# A minibinder against a WGR domain-containing protein from Mucilaginibacter gossypii

The binder covers a patch of the target's β-strands, a neighboring helix and the surrounding loops. One binder strand pairs with a glycine-rich target strand, while the binder's first two helices reach across a largely acidic surface.

Target sequence: MLKLYKKDAAVINYWETWDKDDKTGLIHWGIVGEVGQNEEIHSSLLSSFRKKIQTIINKKIDEGYRHVDIDDHYTLLIEYIIEGIGTPEDIEKRTRLQNKMDEVLGWTGLGHCDGGSTGGGTMEVCCLVIDFDLAKTVIEVALQNTEFANYVRIYDENQ

Starting binder: SLENLLELAKRVQRGNFVYVFKSKKSFLRVFKAFAYVQTGGNLEKAKEGVKIASKKFKEGKLKVDRDPKEVAKEILEEMKKQ

Structure prediction before any mutation:
């Protein structure tokens, strides 16, 4: 797994790669906040898909794409009120939300879900994102008219 | 922010807490709240504990499947011996 970013004037571009199987790699790219595009890279007799992808990686780095350290991500929390330590149903809802956030943030290049908690009167999901305001907007749209629409806030831990 | 830390600290004091962590970052957030509580509200000791926990993650001596309450207790005891 590798994810790279390049900041241009008004947008951030993302480019990522992962293995699909023993003979095929995937690349996925676009503008952060938008679903982007993907392409399969296949092994051939002369070159493995890993070697082909490494050549593409080197080109992206030359174009100015860089890794963003996990510590340079925003920590975005989605908070819900529950009673006490919560119920098994609350824990199941948190798990579904974690999976949904991982899908939504992953496909838009914004980031990923990093965990969650239930207890102390609160159910909460923690996401790591490279752009807080854009991620909040995308999440609000994704949660609208779903079982997750009743959050009390979406906030930046460090603000 | 300090306000968010204080709110999380109140939550972890109120009772049992179920959590899932995928990386050190979400783990250390909850760890810091436990360390803050366990030091009687000492932010500087909680921050020092976070630095030690972060080093243990880099060295492979700490994994996200550990209980952050227990890890905070262990690290704060190590700090007392220094």
């Amino acid at each position: 797994m590798l994810k790279l970013y390049k900041k241009d004037a008004a947008v951030i571009n993302y480019w990522e790669t992962w293995d699909k199987d023993d003979k095929t790699g995937l690349i996925h790219w676009g503008i952060v906040g938008e679903v982007g595009q993907n392409e399969e890279i296949h092994s051939s007799l002369l070159s493995s898909f890993r070697k082909k992808i490494q050549t593409i990686i080197n080109k992206k780095i030359d174009e100015g794409y860089r890794h963003v350290d996990i510590d340079d991500h925003y920590t975005l929390l989605i908070e819900y009120i529950i009673e006490g330590i919560g119920t098994p149903e609350d824990i199941e809802k948190r798990t579904r939300l974690q999976n949904k956030m991982d899908e939504v943030l992953g496909w838009t290049g914004l980031g990923h879900c990093d965990g969650g908690s239930t207890g102390g009167g609160t159910m909460e999901v923690c996401c790591l994102v490279i752009d807080f305001d854009l991620a909040k907007t995308v999440i609000e749209v994704a949660l609208q008219n779903t079982e997750f629409a009743n959050y009390v806030r979406i906030y930046d831990e460090n603000q | 922010s300090l306000e968010n830390l204080l709110e999380l600290a109140k939550r972890v004091q109120r009772g049992n807490f179920v959590y899932v962590f995928k990386s050190k970052k979400s783990f250390l957030r909850v760890f810091k709240a436990f360390a803050y509580v366990q030091t009687g509200g000492n932010l500087e000791k909680a921050k020092e504990g976070v630095k030690i926990a972060s080093k243990k993650f880099k060295e492979g001596k700490l994994k996200v499947d550990r209980d952050p309450k227990e890890v905070a207790k262990e690290i704060l005891e190590e700090m007392k011996k220094q």

All structures and binding outcomes here come from computational prediction, not measurement. Each step makes one or more substitutions in the incumbent, the best binder so far, and is judged against it.

## 1. V20E/S54H

V20E/S54H, in the binder's strand and third helix, is predicted to strengthen binding and becomes the incumbent. Glu20 keeps valine's backbone hydrogen bond to target Gly116 and adds a side-chain bond to target Gln98. His54 grazes target Asp71, whereas serine had no steady contact. The Gln98 bond is a plausible cause, though the substitutions are not separated here.

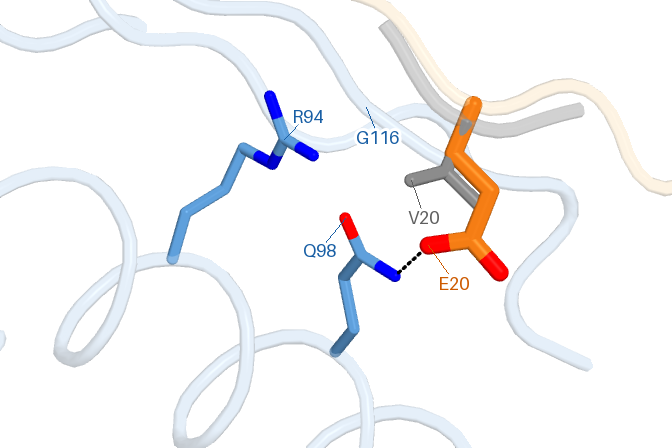
V20E near target Arg94, Gln98 and Gly116, with the old side chain gray, the new one orange and target residues blue. Here and below, any dashes link polar atoms that lie close in one sampled model; the text follows the consensus of the predictions, so the two can differ.

## 2. K22F

K22F, in the loop after the strand, is predicted to be tolerated without gain, so the incumbent stays. Phe22 retains the backbone bond to target Asp114 and lies against target Cys113, Asp114 and Gly115, but lysine's salt bridge to target Asp102 disappears. The added packing may simply offset that loss.

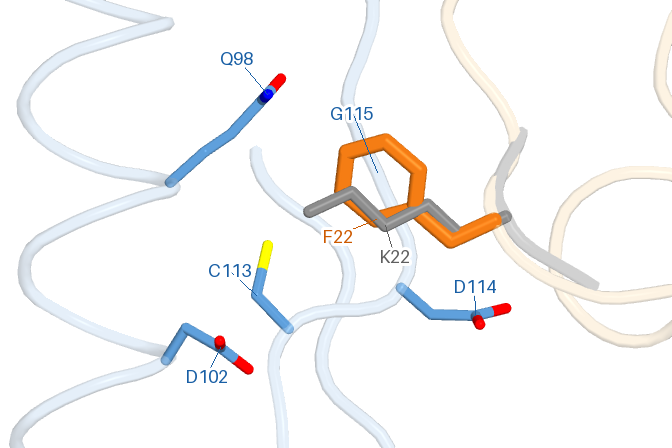
K22F beside target Asp102, Cys113, Asp114 and Gly115.

## 3. E20R

E20R, in the strand, is predicted to be severely damaging and is dropped. Arg20 still pairs with the backbone of target Gly116 but loses the bond to target Gln98. It also brings positive charge near target Arg94, probably adding to the cost.

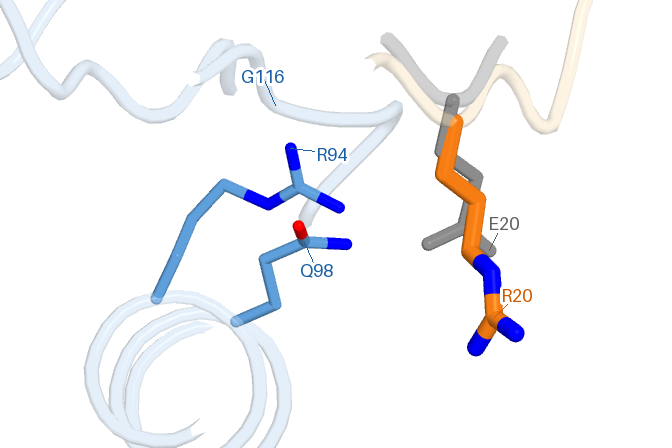
E20R with target Arg94, Gln98 and Gly116.

## 4. K22F/M79V

K22F/M79V leaves predicted binding about the same and is not kept. Phe22 again trades a salt bridge for packing along the target strand. Binder position 79, in the fourth helix, makes no steady target contact as either methionine or valine.

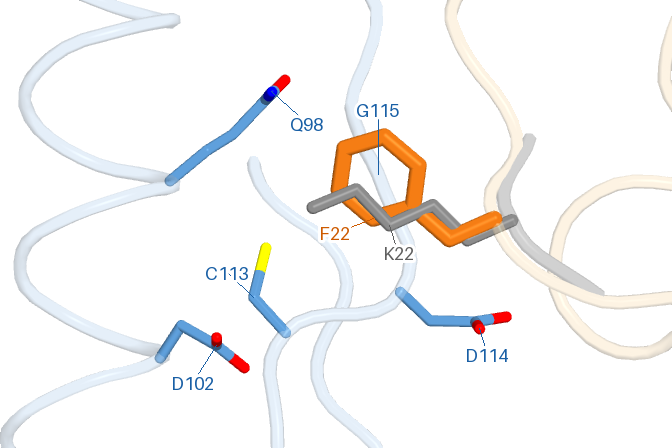
K22F among target Gln98, Asp102 and Cys113 to Gly115.

## 5. Y19L/R29K

Y19L/R29K is predicted to weaken binding greatly and is discarded. In the strand, Leu19 rests on target Ser117, which tyrosine only brushed. In the second helix, Lys29 keeps arginine's packing against target Leu77 and Glu157 but loses the salt bridge to target Glu124 and the hydrogen bond to target Tyr155. Lysine's single amine may be unable to span partners as arginine's broad guanidinium does, although Y19L could also contribute.

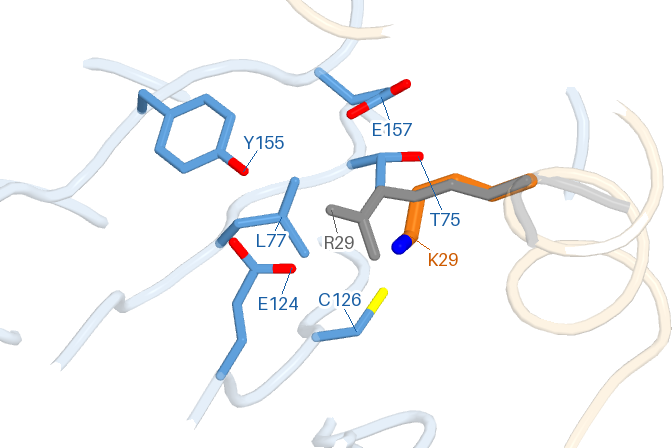
R29K with target Leu77, Glu124, Tyr155 and Glu157.

## 6. F21L

F21L, in the strand, is predicted to be advantageous and is carried forward. Both phenylalanine and leucine make only glancing contact with target Asp114. Elsewhere, binder Arg11 gains packing on target Gly120, while binder Lys22 loses its salt bridge and binder Ser26 loses some packing. These contacts do not explain the improvement.

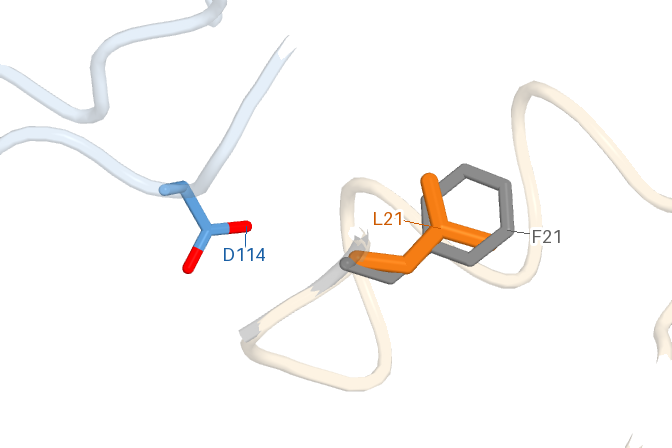
F21L next to target Asp114.

## 7. R11Y/R14L

R11Y/R14L, in the first helix and the following loop, is predicted to weaken binding, and the incumbent stands. Arg11 forms a salt bridge with target Glu124 and hydrogen bonds to target Ser117, Gly119 and Thr122, while Arg14 bonds to the backbone of target Gly120. The replacements preserve only packing, suggesting that bulk alone serves this polar patch poorly.

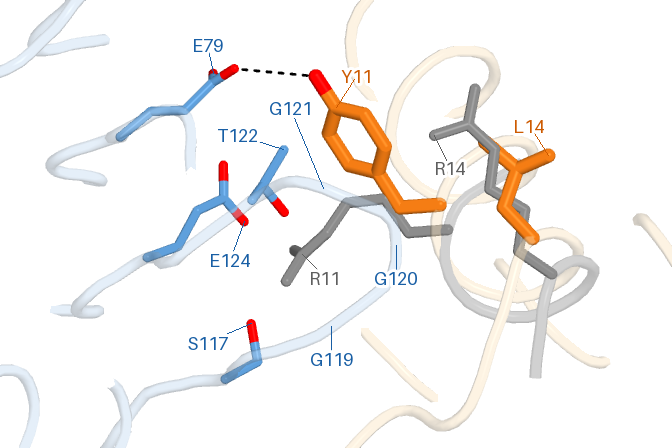
R11Y/R14L around target Ser117, Gly119, Gly120, Thr122 and Glu124.

## 8. S23D

S23D, just before the second helix, is predicted to be highly damaging and is rejected. Ser23 bonds to target Asp114 through both backbone and hydroxyl. Aspartate keeps the backbone bond and packs against target Asp114 and Leu128, but replaces a hydrogen-bond donor with a negative charge beside another. Repulsion is the likely penalty.

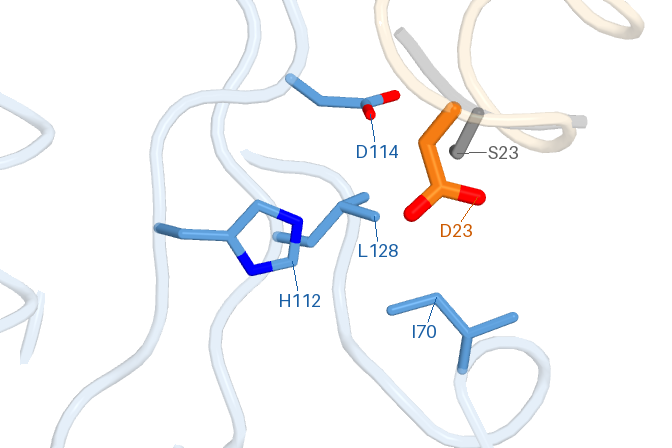
S23D with target Ile70, His112, Asp114 and Leu128.

## 9. N4K/S26K

N4K/S26K, in the first and second helices, is predicted to weaken binding sharply and is set aside. In the incumbent, Asn4 bonds to the backbone of target Asp156 and Glu157, and Ser26 bonds to target Asp114. The variant cannot be placed reliably on the target, so its contacts are unknown. Long lysines may fit poorly where short polar groups sit, but either substitution could be responsible.

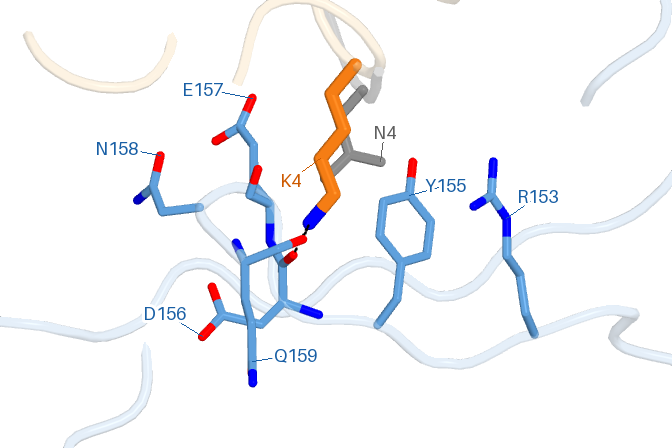
N4K near target Arg153 and Tyr155 to Gln159.

## 10. F17N/R29W

F17N/R29W is predicted to be damaging and is not retained. In the loop before the strand, Asn17 hydrogen bonds to target Ser117 where phenylalanine packed, and binder Arg11 loses its own bond to that serine. Trp29 covers more surface than arginine but forfeits the salt bridges to target Glu124 and Glu157 and the bond to target Tyr155. The new contacts apparently fail to repay these losses.

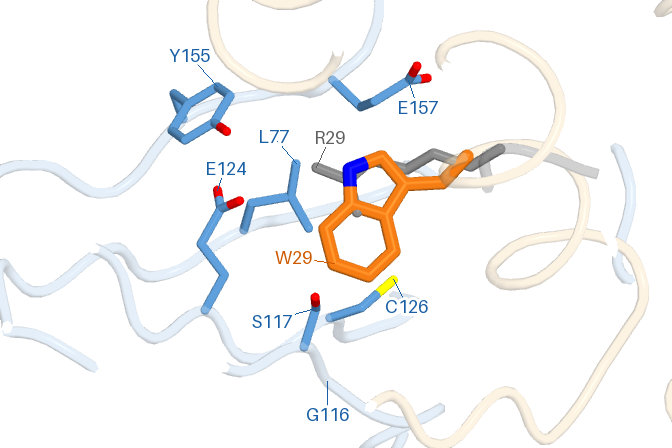
R29W among target Leu77, Glu124, Cys126, Tyr155 and Glu157.

## 11. L21D/R29M

With L21D/R29M, predicted binding weakens greatly, and the incumbent remains. No dependable arrangement of the complex emerges. Methionine cannot reproduce the salt bridges of binder Arg29, and Asp21 would put negative charge near target Asp114, but both explanations are inferences.

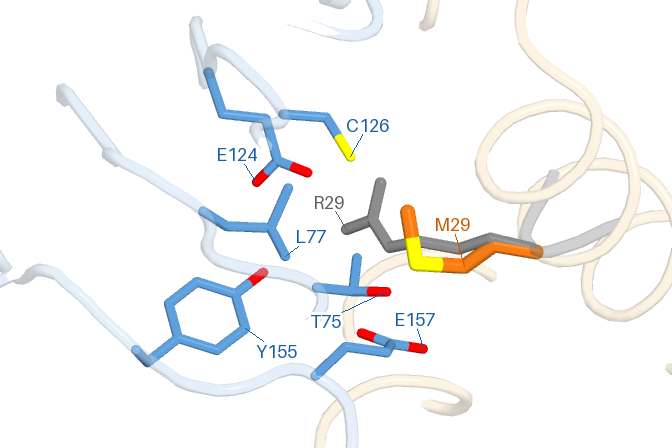
R29M, with the variant laid onto the earlier design's pose, near target Leu77, Glu124, Tyr155 and Glu157.

## 12. Y19Q/K25D

Y19Q/K25D is predicted to be very damaging and is dropped. Gln19 lies against target Ser117 as tyrosine does. In the second helix, Lys25 packs against target Ile70 and Leu128 and bonds to the backbone of target His73. The shorter Asp25 loses these contacts and sits near the like charge of target Asp71, making it the likelier, though unproven, cause.

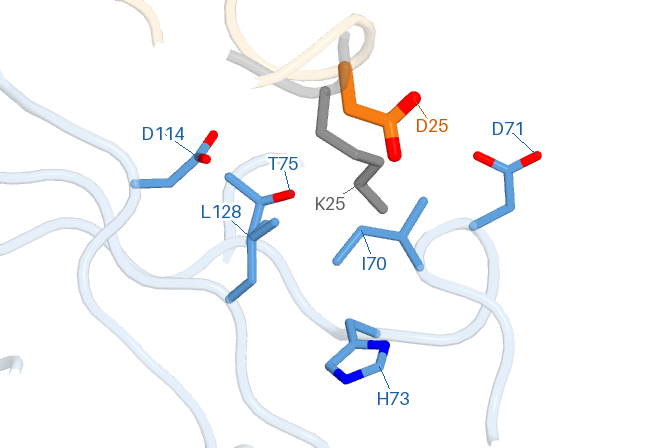
K25D with target Ile70, Asp71, His73 and Leu128.

## 13. Y19R

Y19R, in the strand, is predicted to weaken binding and is not adopted. Both side chains rest on target Ser117, and binder Lys25 even gains a hydrogen bond to target Thr75. The contacts leave this result unexplained.

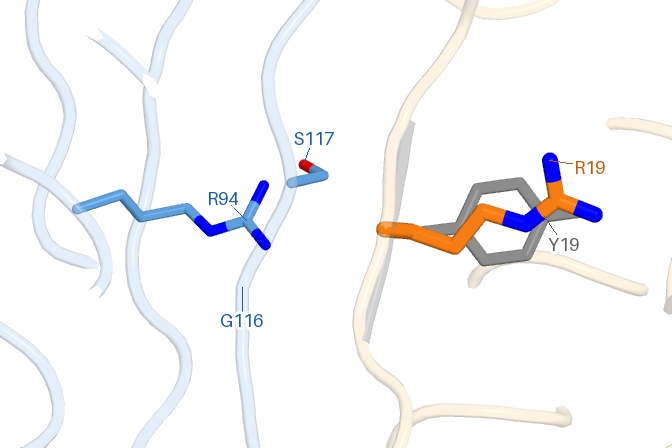
Y19R beside target Arg94, Gly116 and Ser117.

## 14. E20K

E20K is predicted to weaken binding severely and is discarded. Like arginine at this strand position, lysine keeps the backbone bond to target Gly116 and loses the bond to target Gln98. Both charge reversals suggest that this site, near target Arg94, prefers an acidic hydrogen-bond acceptor.

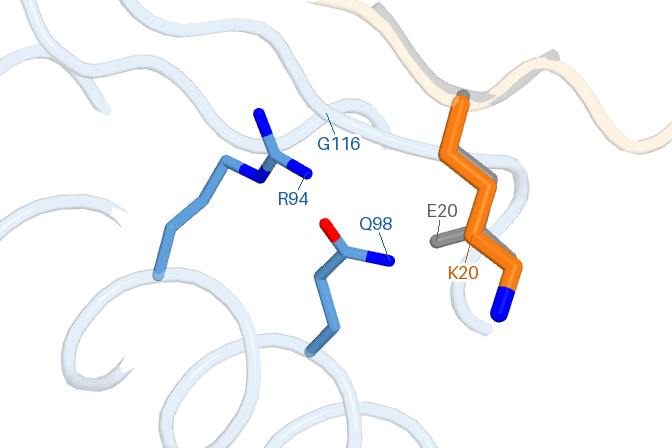
E20K near target Arg94, Gln98 and Gly116.

## 15. V18L/E20Y

The strand substitutions V18L/E20Y are predicted to be strongly damaging, leaving the incumbent in place. Backbone pairing with target Thr118 and Gly116 survives, but Leu18 lacks valine's backbone bond to target Arg94, and Tyr20 lacks glutamate's bond to target Gln98. This fits the pattern at position 20, although V18L may share the cost.

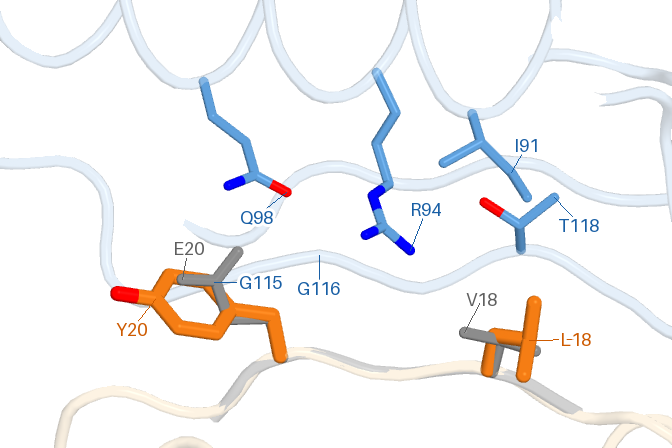
V18L/E20Y with target Ile91, Arg94, Gln98, Gly116 and Thr118.

## 16. N16G/K22F

N16G/K22F, in the loops flanking the strand, is predicted to be advantageous and becomes the incumbent. Asn16 packs against target Ile85, whereas Gly16 only skims target Ile85, Thr118 and Gly119. Phe22 extends lysine's packing on target Asp114 to Cys113 and Gly115, and binder Glu20 gains a salt bridge to target Arg94.

Glycine's flexibility may let the strand settle. Alternatively, K22F may now cost less, because Lys22 has already lost its salt bridge in step 6. Neither substitution is tested alone in this background.

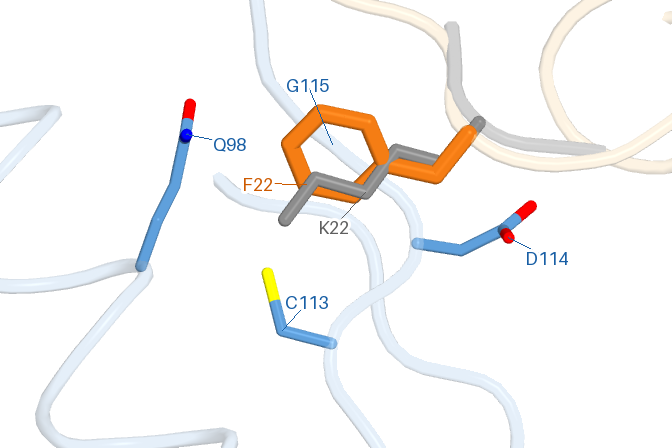
K22F with target Gln98, Cys113, Asp114 and Gly115.

## The resulting design

The best design carries N16G/V20E/F21L/K22F/S54H. It is predicted to bind far better than the starting binder, with a confidently modelled interface in which binder His54 hydrogen bonds to target Asp71.

Final binder: SLENLLELAKRVQRGGFVYELFSKKSFLRVFKAFAYVQTGGNLEKAKEGVKIAHKKFKEGKLKVDRDPKEVAKEILEEMKKQ

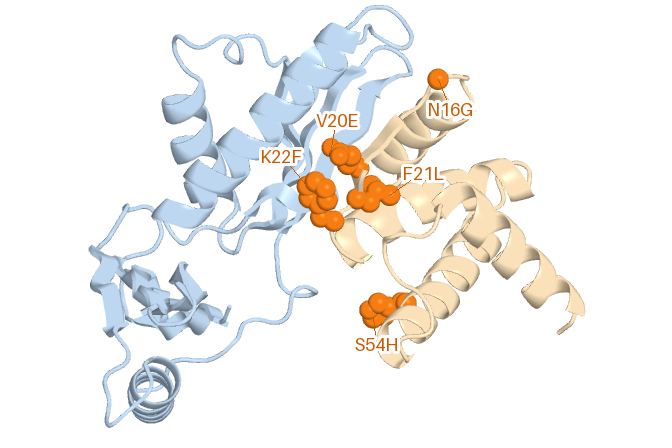
The final complex, with the target pale blue, the binder pale orange and side chains that differ from the start as orange spheres.

## What this target wants

The predictions favor a binder whose positions 18, 20 and 22 pair through the backbone with target Thr118, Gly116 and Asp114. Pairing alone appears insufficient: position 20 does best as glutamate, reaching target Gln98 and Arg94. In the binder, leucine is favored over phenylalanine at 21 and tyrosine over arginine at 19, while Gly16 and Phe22 help as a pair.

Around the strand, the favored designs keep small hydrogen-bond donors, Ser23 and Ser26, at target Asp114, and Asn4 against the target's C-terminal backbone. They retain Arg11 and Arg29 for salt bridges to target Glu124, and Lys25 for packing and a backbone bond. Apart from Ser23, support for these residues comes from paired substitutions.

The predictions argue against positive charge at binder position 20, acidic side chains facing target Asp114 or Asp71, and trading arginine's polar contacts for hydrophobic bulk.